# Side-chain replacements in a nanobody against an anti-sigma factor antagonist

The surface covered by this nanobody combines one face of a helix, the acidic loop leading into it, and the neighbouring N-terminal strand with its flanking loops. It belongs to an anti-sigma factor antagonist from a Phycisphaerae bacterium. All structures and binding outcomes described here are computed, and none comes from measurement.

Target sequence: MNLQDYENENGPVKRIEIDGEKATVTLSNDIDMDCSPDVRVALQVLIQRKIPVIHIDLREVPHMDSSGLATLIEALQRIKRYKGKLVLYGLQNRVKSVFEIAKLTDIFEIK

Starting nanobody: DVQLVESGGGLVQPGGSLRLSCAASESLTPRDVMAWYRQGPGEQRELVAVITGHGLTVYADSVKGRFTISRDNAKNMVYLLMSNLRPEDTAVYYCNRLGHGPWGQGTQVTVSS

Residues are numbered sequentially along each chain, without an antibody numbering scheme.

In the starting model, the binder's CDR1 places R31 against target M33 and D34, and V33 against target P37 and V41. In CDR2, T52 and H54 meet the target helix at D38, L56 and V58 cover hydrophobic surface, and Y59 pairs its backbone with that of target N2. Framework residues L47, D61 and K64 also meet the target's N-terminus. Each mutant is made from, and compared with, the best design so far.

## V58→I

The predicted grip of the V58→I mutant on the target loosens. In CDR2, valine rests against target M1 and V45, and isoleucine keeps both contacts while also reaching V41. The added contact brings no benefit, perhaps because the site already fits the smaller side chain. V58 is retained.

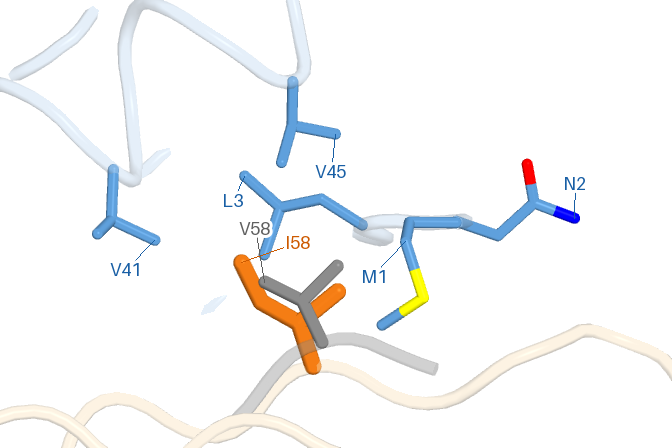
V58→I, with the old side chain in gray, the new one in orange, and target M1, N2, L3, V41 and V45 in blue. Only one of the repeated predictions is pictured each time, with dashes for its possible hydrogen bonds; the text counts only contacts that most of the models share.

## H54→Y and G101→E

With H54→Y and G101→E, the binder's modelled hold is neither tighter nor looser. Like histidine, tyrosine lies against target P12, C35 and D38 and makes backbone hydrogen bonds to N8 and D38, but it lacks histidine's further hydrogen bond to D38. Binder position 101, in CDR3, has no persistent contact in either form. The replacements may each be neutral or may cancel, and the pair is not kept.

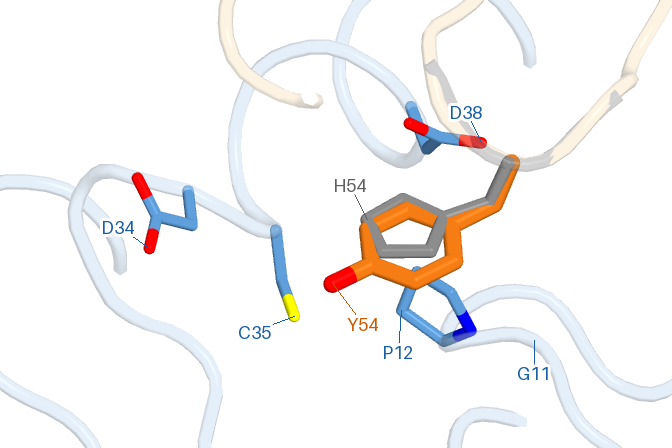
H54→Y beside target G11, P12, D34, C35 and D38.

## T52→D

In this binder, T52→D leaves predicted binding about the same. Threonine hydrogen-bonds to target D38 and lies against D38 and V41, whereas aspartate has no lasting contact and the nanobody docks differently. Repulsion between the two carboxylates could explain the move, although the contacts do not explain the similar outcome. T52 stays.

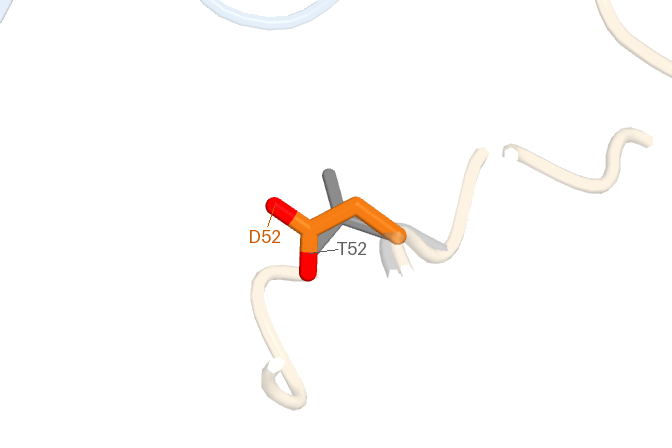
T52→D, with the old binder laid onto the new pose and no target residue near enough to draw.

## H54→Y and T57→R

The mutant carrying H54→Y and T57→R is predicted to form a tighter complex than the best design so far. Tyrosine again preserves the packing and backbone hydrogen bonds while giving up the additional bond to target D38. Nearby in CDR2, residue 57 only grazes target L3 as either threonine or arginine.

A positive charge may suit this acidic region, or the larger ring may fit better, but neither replacement is tested alone. Both are carried forward.

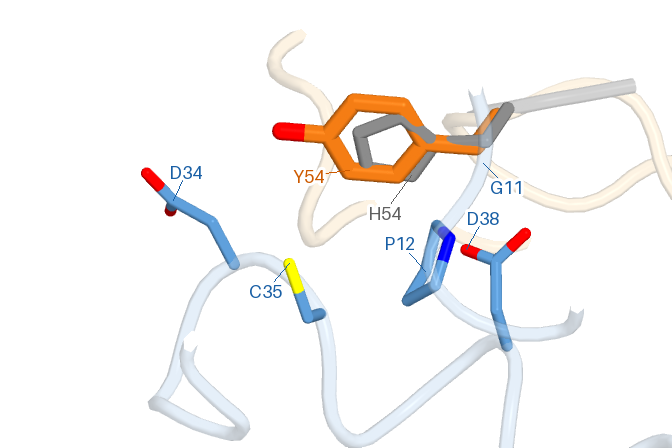
H54→Y among target G11, P12, D34, C35 and D38.

## Y54→L and R57→Y

The computed effect of Y54→L with R57→Y is to reduce binding. The nanobody adopts another pose, in which L54 merely brushes target E74 and Y57 brushes target Q77. The interactions of binder Y54 around target P12 and D38 are gone. Loss of the ring at 54, the charge at 57, or both could be responsible, and Y54 and R57 remain.

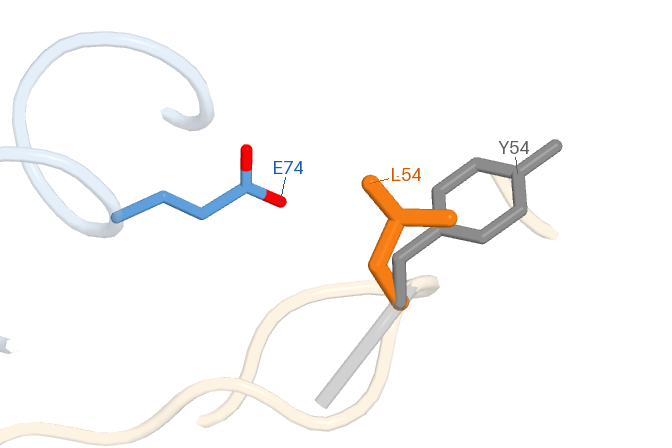
Y54→L near target E74, with the old binder laid onto the new pose.

## Y54→H and G101→T

Grafting Y54→H and G101→T onto the best design so far loosens its predicted grip. Histidine recovers the extra hydrogen bond to target D38 and keeps the other contacts, while binder residue 101 still has no stable partner. Because R57 is present, the result suggests that tyrosine contributes something itself, although a cost from T101 cannot be excluded. The mutant is set aside.

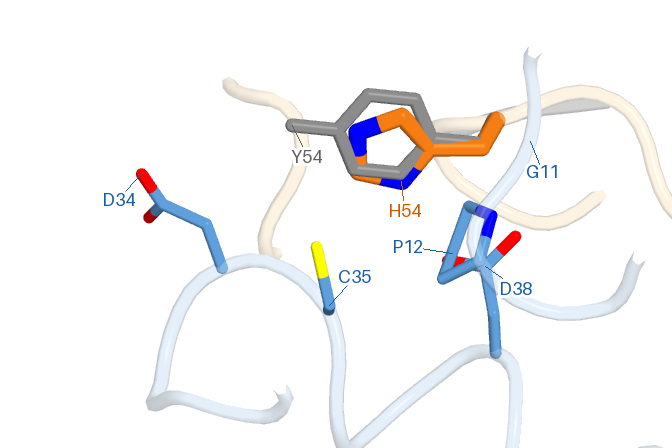
Y54→H beside target G11, P12, D34, C35 and D38.

## D32→N

The modelled grip of the D32→N mutant tightens. This CDR1 residue makes no sustained contact with the target before or after, so direct contacts do not explain the gain. Removing a negative charge may ease the approach to target D34 and D38, or may alter the conformation of the binder's loop. N32 is carried forward.

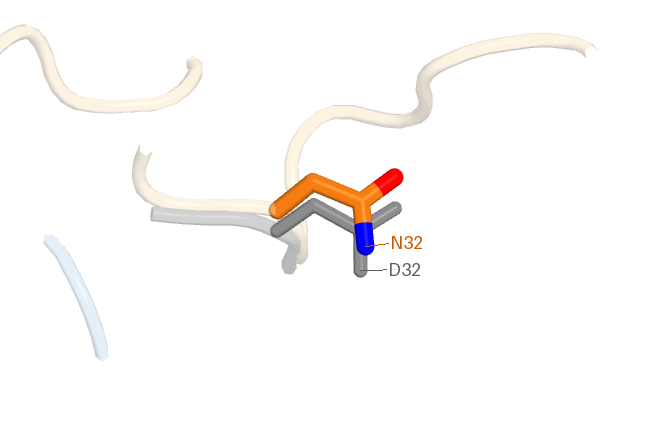
D32→N, with no target residue close enough to be shown.

## L56→Y

After L56→Y, the binder's predicted hold is far looser. Leucine in CDR2 sits among target Y6, V41 and A42, where strand and helix form a hydrophobic patch. With tyrosine, the nanobody cannot be placed reliably on the target. The patch probably cannot accommodate a longer, rigid side chain with a polar tip, and L56 is retained.

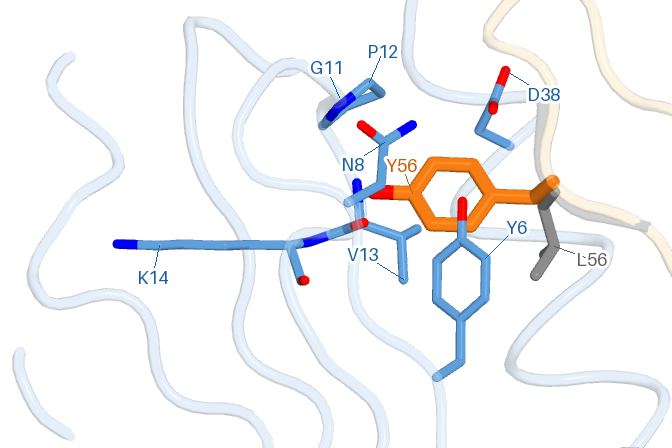
L56→Y, with the mutant laid onto the earlier design's pose near target residues including Y6, N8, P12 and D38.

## P30→V

In this binder, P30→V is expected to boost binding. Proline in CDR1 only skims target D34 and D38, whereas valine settles against D34. Elsewhere, binder Y54 gains a contact with target G11. Releasing proline's backbone constraint may allow both binder loops to seat more closely. V30 joins Y54, R57 and N32 in the best design so far.

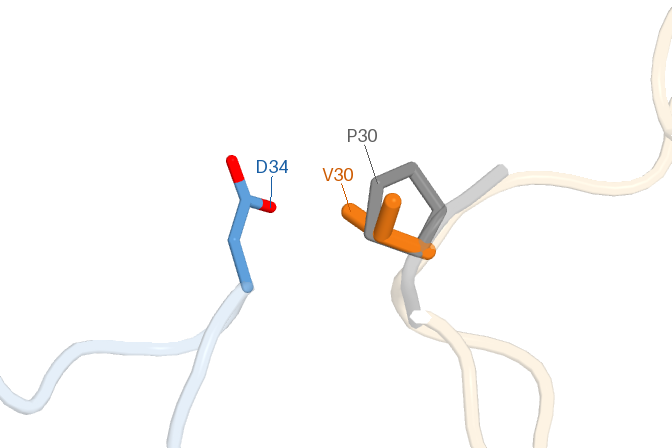
P30→V beside target D34.

## H100→G

The complex with the H100→G mutant is predicted to be about as tight as that of the best design so far. Neither residue at this CDR3 position engages the target consistently, which plausibly explains why removing the whole side chain matters so little. H100 is left in place.

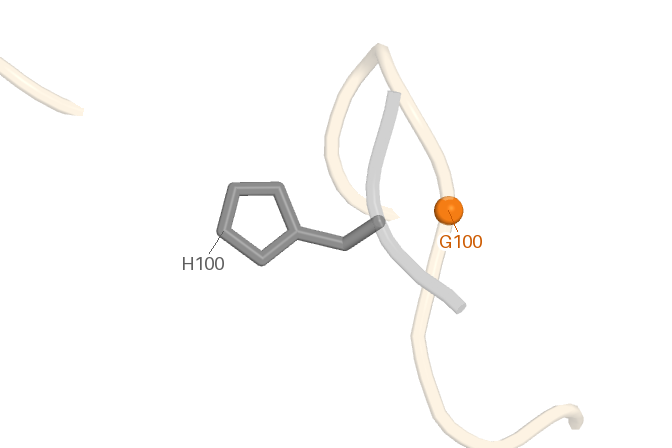
H100→G, with no target residue within drawing distance.

## Y54→H and G101→T alongside V30 and N32

What Y54→H and G101→T do in this background is greatly reduce predicted binding. Histidine again adds a hydrogen bond to target D38, but it lacks the contact that tyrosine now makes with target G11. Binder T101 forms no steady contact.

The larger penalty is consistent with tyrosine's broader packing having become more valuable, though the two replacements remain unseparated. Neither is adopted.

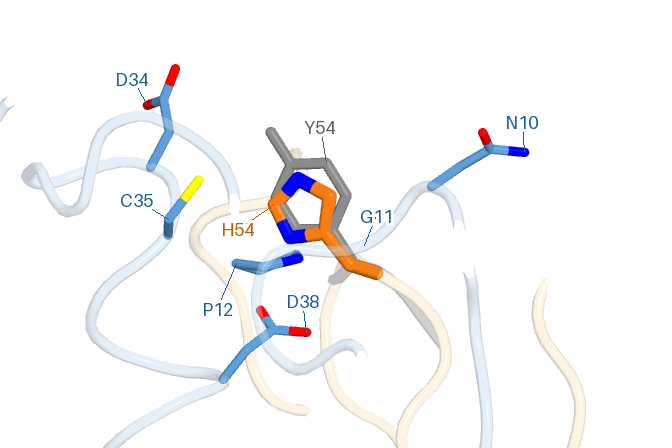
Y54→H among target N10, G11, P12, D34, C35 and D38.

## G53→I and Y54→V

Introducing G53→I and Y54→V into the best design so far sharply loosens its computed grip. Binder G53 lies at the edge of contact with target D38, and Y54 covers target G11, P12, C35 and D38. The mutant has no dependable docking arrangement. Isoleucine may crowd or strain the CDR2 turn, and valine may leave the ring's site unfilled, but their shares are unknown. Both are discarded.

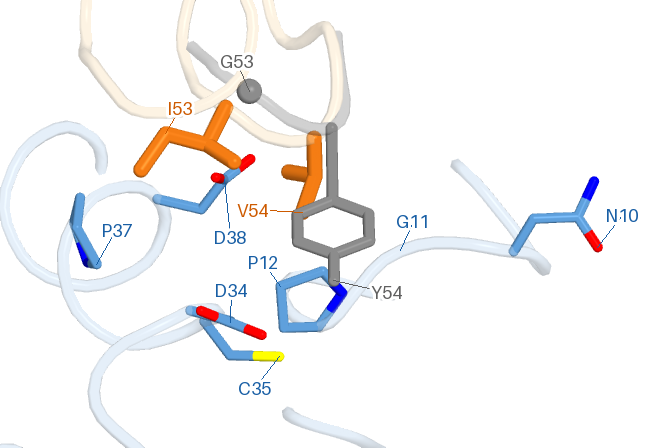
G53→I and Y54→V, with the mutant laid onto the earlier design's pose near target residues including G11, P12, C35 and D38.

## R31→T and T52→L

The predicted grip of the mutant with R31→T and T52→L loosens greatly. Binder R31 forms a salt bridge with target D34, and T52 a hydrogen bond with target D38, and both bonds disappear. In the altered pose, T31 has no regular partner and L52 lies against target A70, I73 and E74. Either loss could plausibly dislodge the nanobody from its original site, and the pair is dropped.

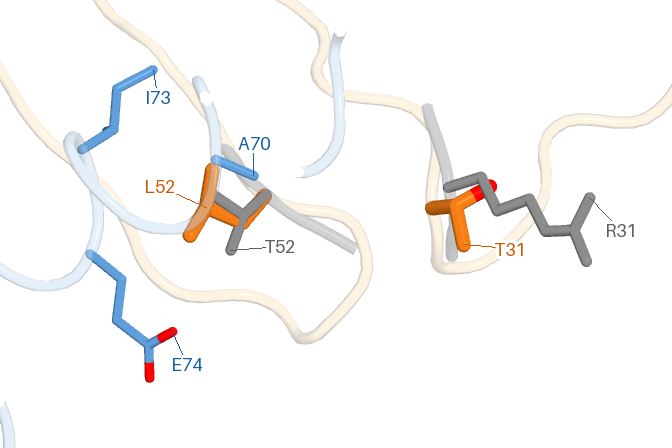
T52→L and R31→T with target A70, I73 and E74, the old binder being laid onto the new pose.

## R31→T

With R31→T alone, the modelled hold is far looser. Arginine lies along target M33 and D34 and pairs with the charge of D34, whereas the short, neutral threonine scarcely reaches M33, D34 and P37. Other contacts fail too: binder V33 with target P37, binder Y54 with target G11, and binder K64 with target N2. R31 therefore appears to help seat the wider interface, and it is retained.

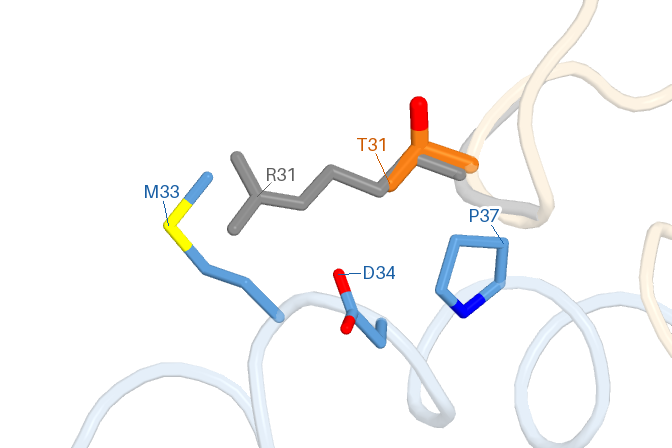
R31→T beside target M33, D34 and P37.

## T52→I

In this binder, T52→I strongly reduces predicted binding. Threonine fits against target D38 and V41 and hydrogen-bonds to D38, but with isoleucine no convincing pose emerges. Both residues are β-branched, so the likely causes are the lost hydroxyl and the added nonpolar bulk beside a carboxylate. T52 is kept.

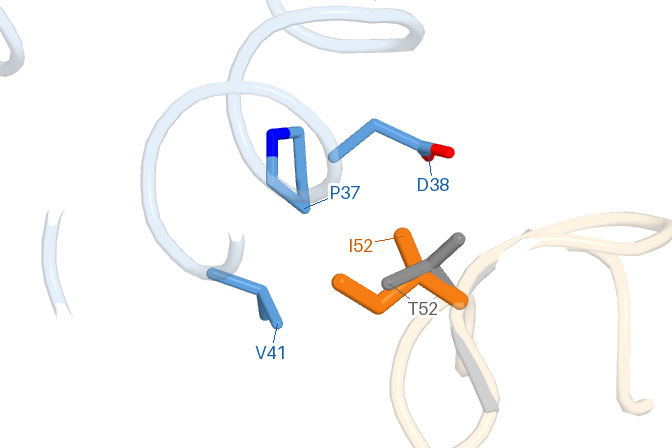
T52→I, with the mutant laid onto the earlier design's pose beside target P37, D38 and V41.

## L56→P and Y59→F

The complex with the L56→P and Y59→F mutant is computed to be much weaker than that of the best design so far. The nanobody shifts, so that P56 meets target E74 instead of Y6, V41 and A42. Binder residue 59 trades its backbone hydrogen bond with target N2 for a faint contact with I107.

Phenylalanine could in principle make the same backbone bond, which makes proline the likelier cause, though this is not isolated. Neither replacement is kept.

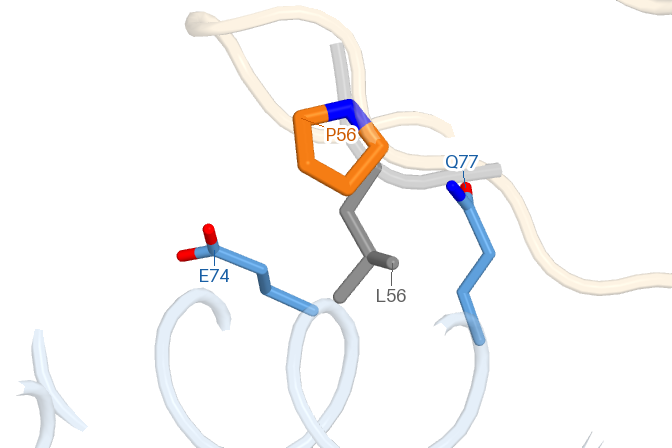
L56→P near target E74 and Q77, with the old binder laid onto the new pose.

## L98→F

In essence, L98→F leaves predicted binding as it was. Leucine in CDR3 only just reaches target V41, while phenylalanine makes fuller contact with it. At the same time, binder K64 loses its hydrogen bond and packing with target Q4. The gain and loss may offset each other, and L98 stays.

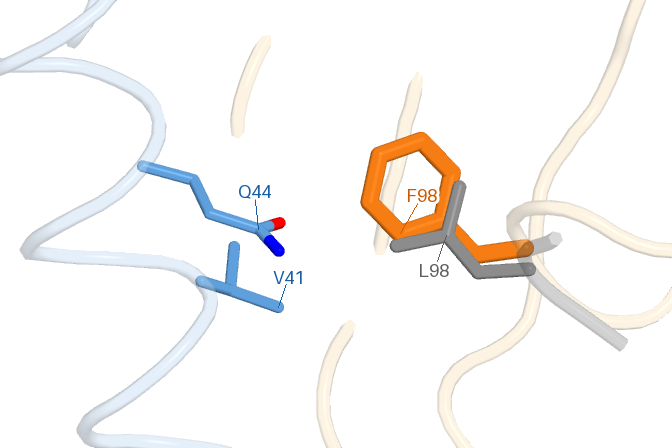
L98→F beside target V41 and Q44.

## The design with P30→V, D32→N, H54→Y and T57→R

The best design overall carries these four replacements. It is predicted to bind far better than the starting nanobody, and its interface is modelled with confidence.

Final sequence: DVQLVESGGGLVQPGGSLRLSCAASESLTVRNVMAWYRQGPGEQRELVAVITGYGLRVYADSVKGRFTISRDNAKNMVYLLMSNLRPEDTAVYYCNRLGHGPWGQGTQVTVSS

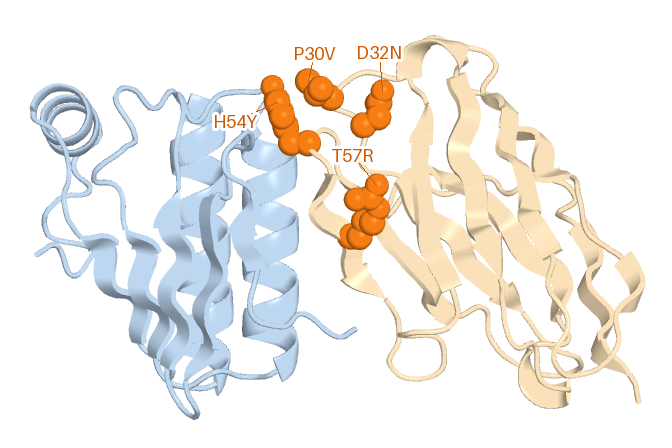
The whole final complex, with the target in pale blue, the binder in pale orange, and side chains that differ from the start as orange spheres.

## What the target asks of a binder

The predictions favor an interface carried by CDR1 and CDR2 around the acidic target residues D34 and D38. Binder position 31 calls for a long, positive side chain, and position 52 for a small hydrogen-bond donor: of the residues tried there, only threonine is seen in the original pose. Valine is preferred to proline at 30, and neutral asparagine to aspartate at 32. Glycine at 53, tyrosine at 54 and arginine at 57 are also favored, although that evidence comes entirely from paired replacements.

On the hydrophobic surface around target V41, A42 and V45, the models prefer aliphatic residues of moderate size, with leucine at binder position 56 and valine at 58. Binder V33 and the framework contacts with the target's N-terminus complete the interface but are never varied. The single CDR3 replacements, at 98 and 100, make little predicted difference.

The predictions argue against removing the R31 salt bridge, placing a larger hydrophobic residue at 52, or enlarging 56 or 58, and more tentatively against bulk at 53 or proline at 56. An additional contact or hydrogen bond does not by itself ensure tighter predicted binding.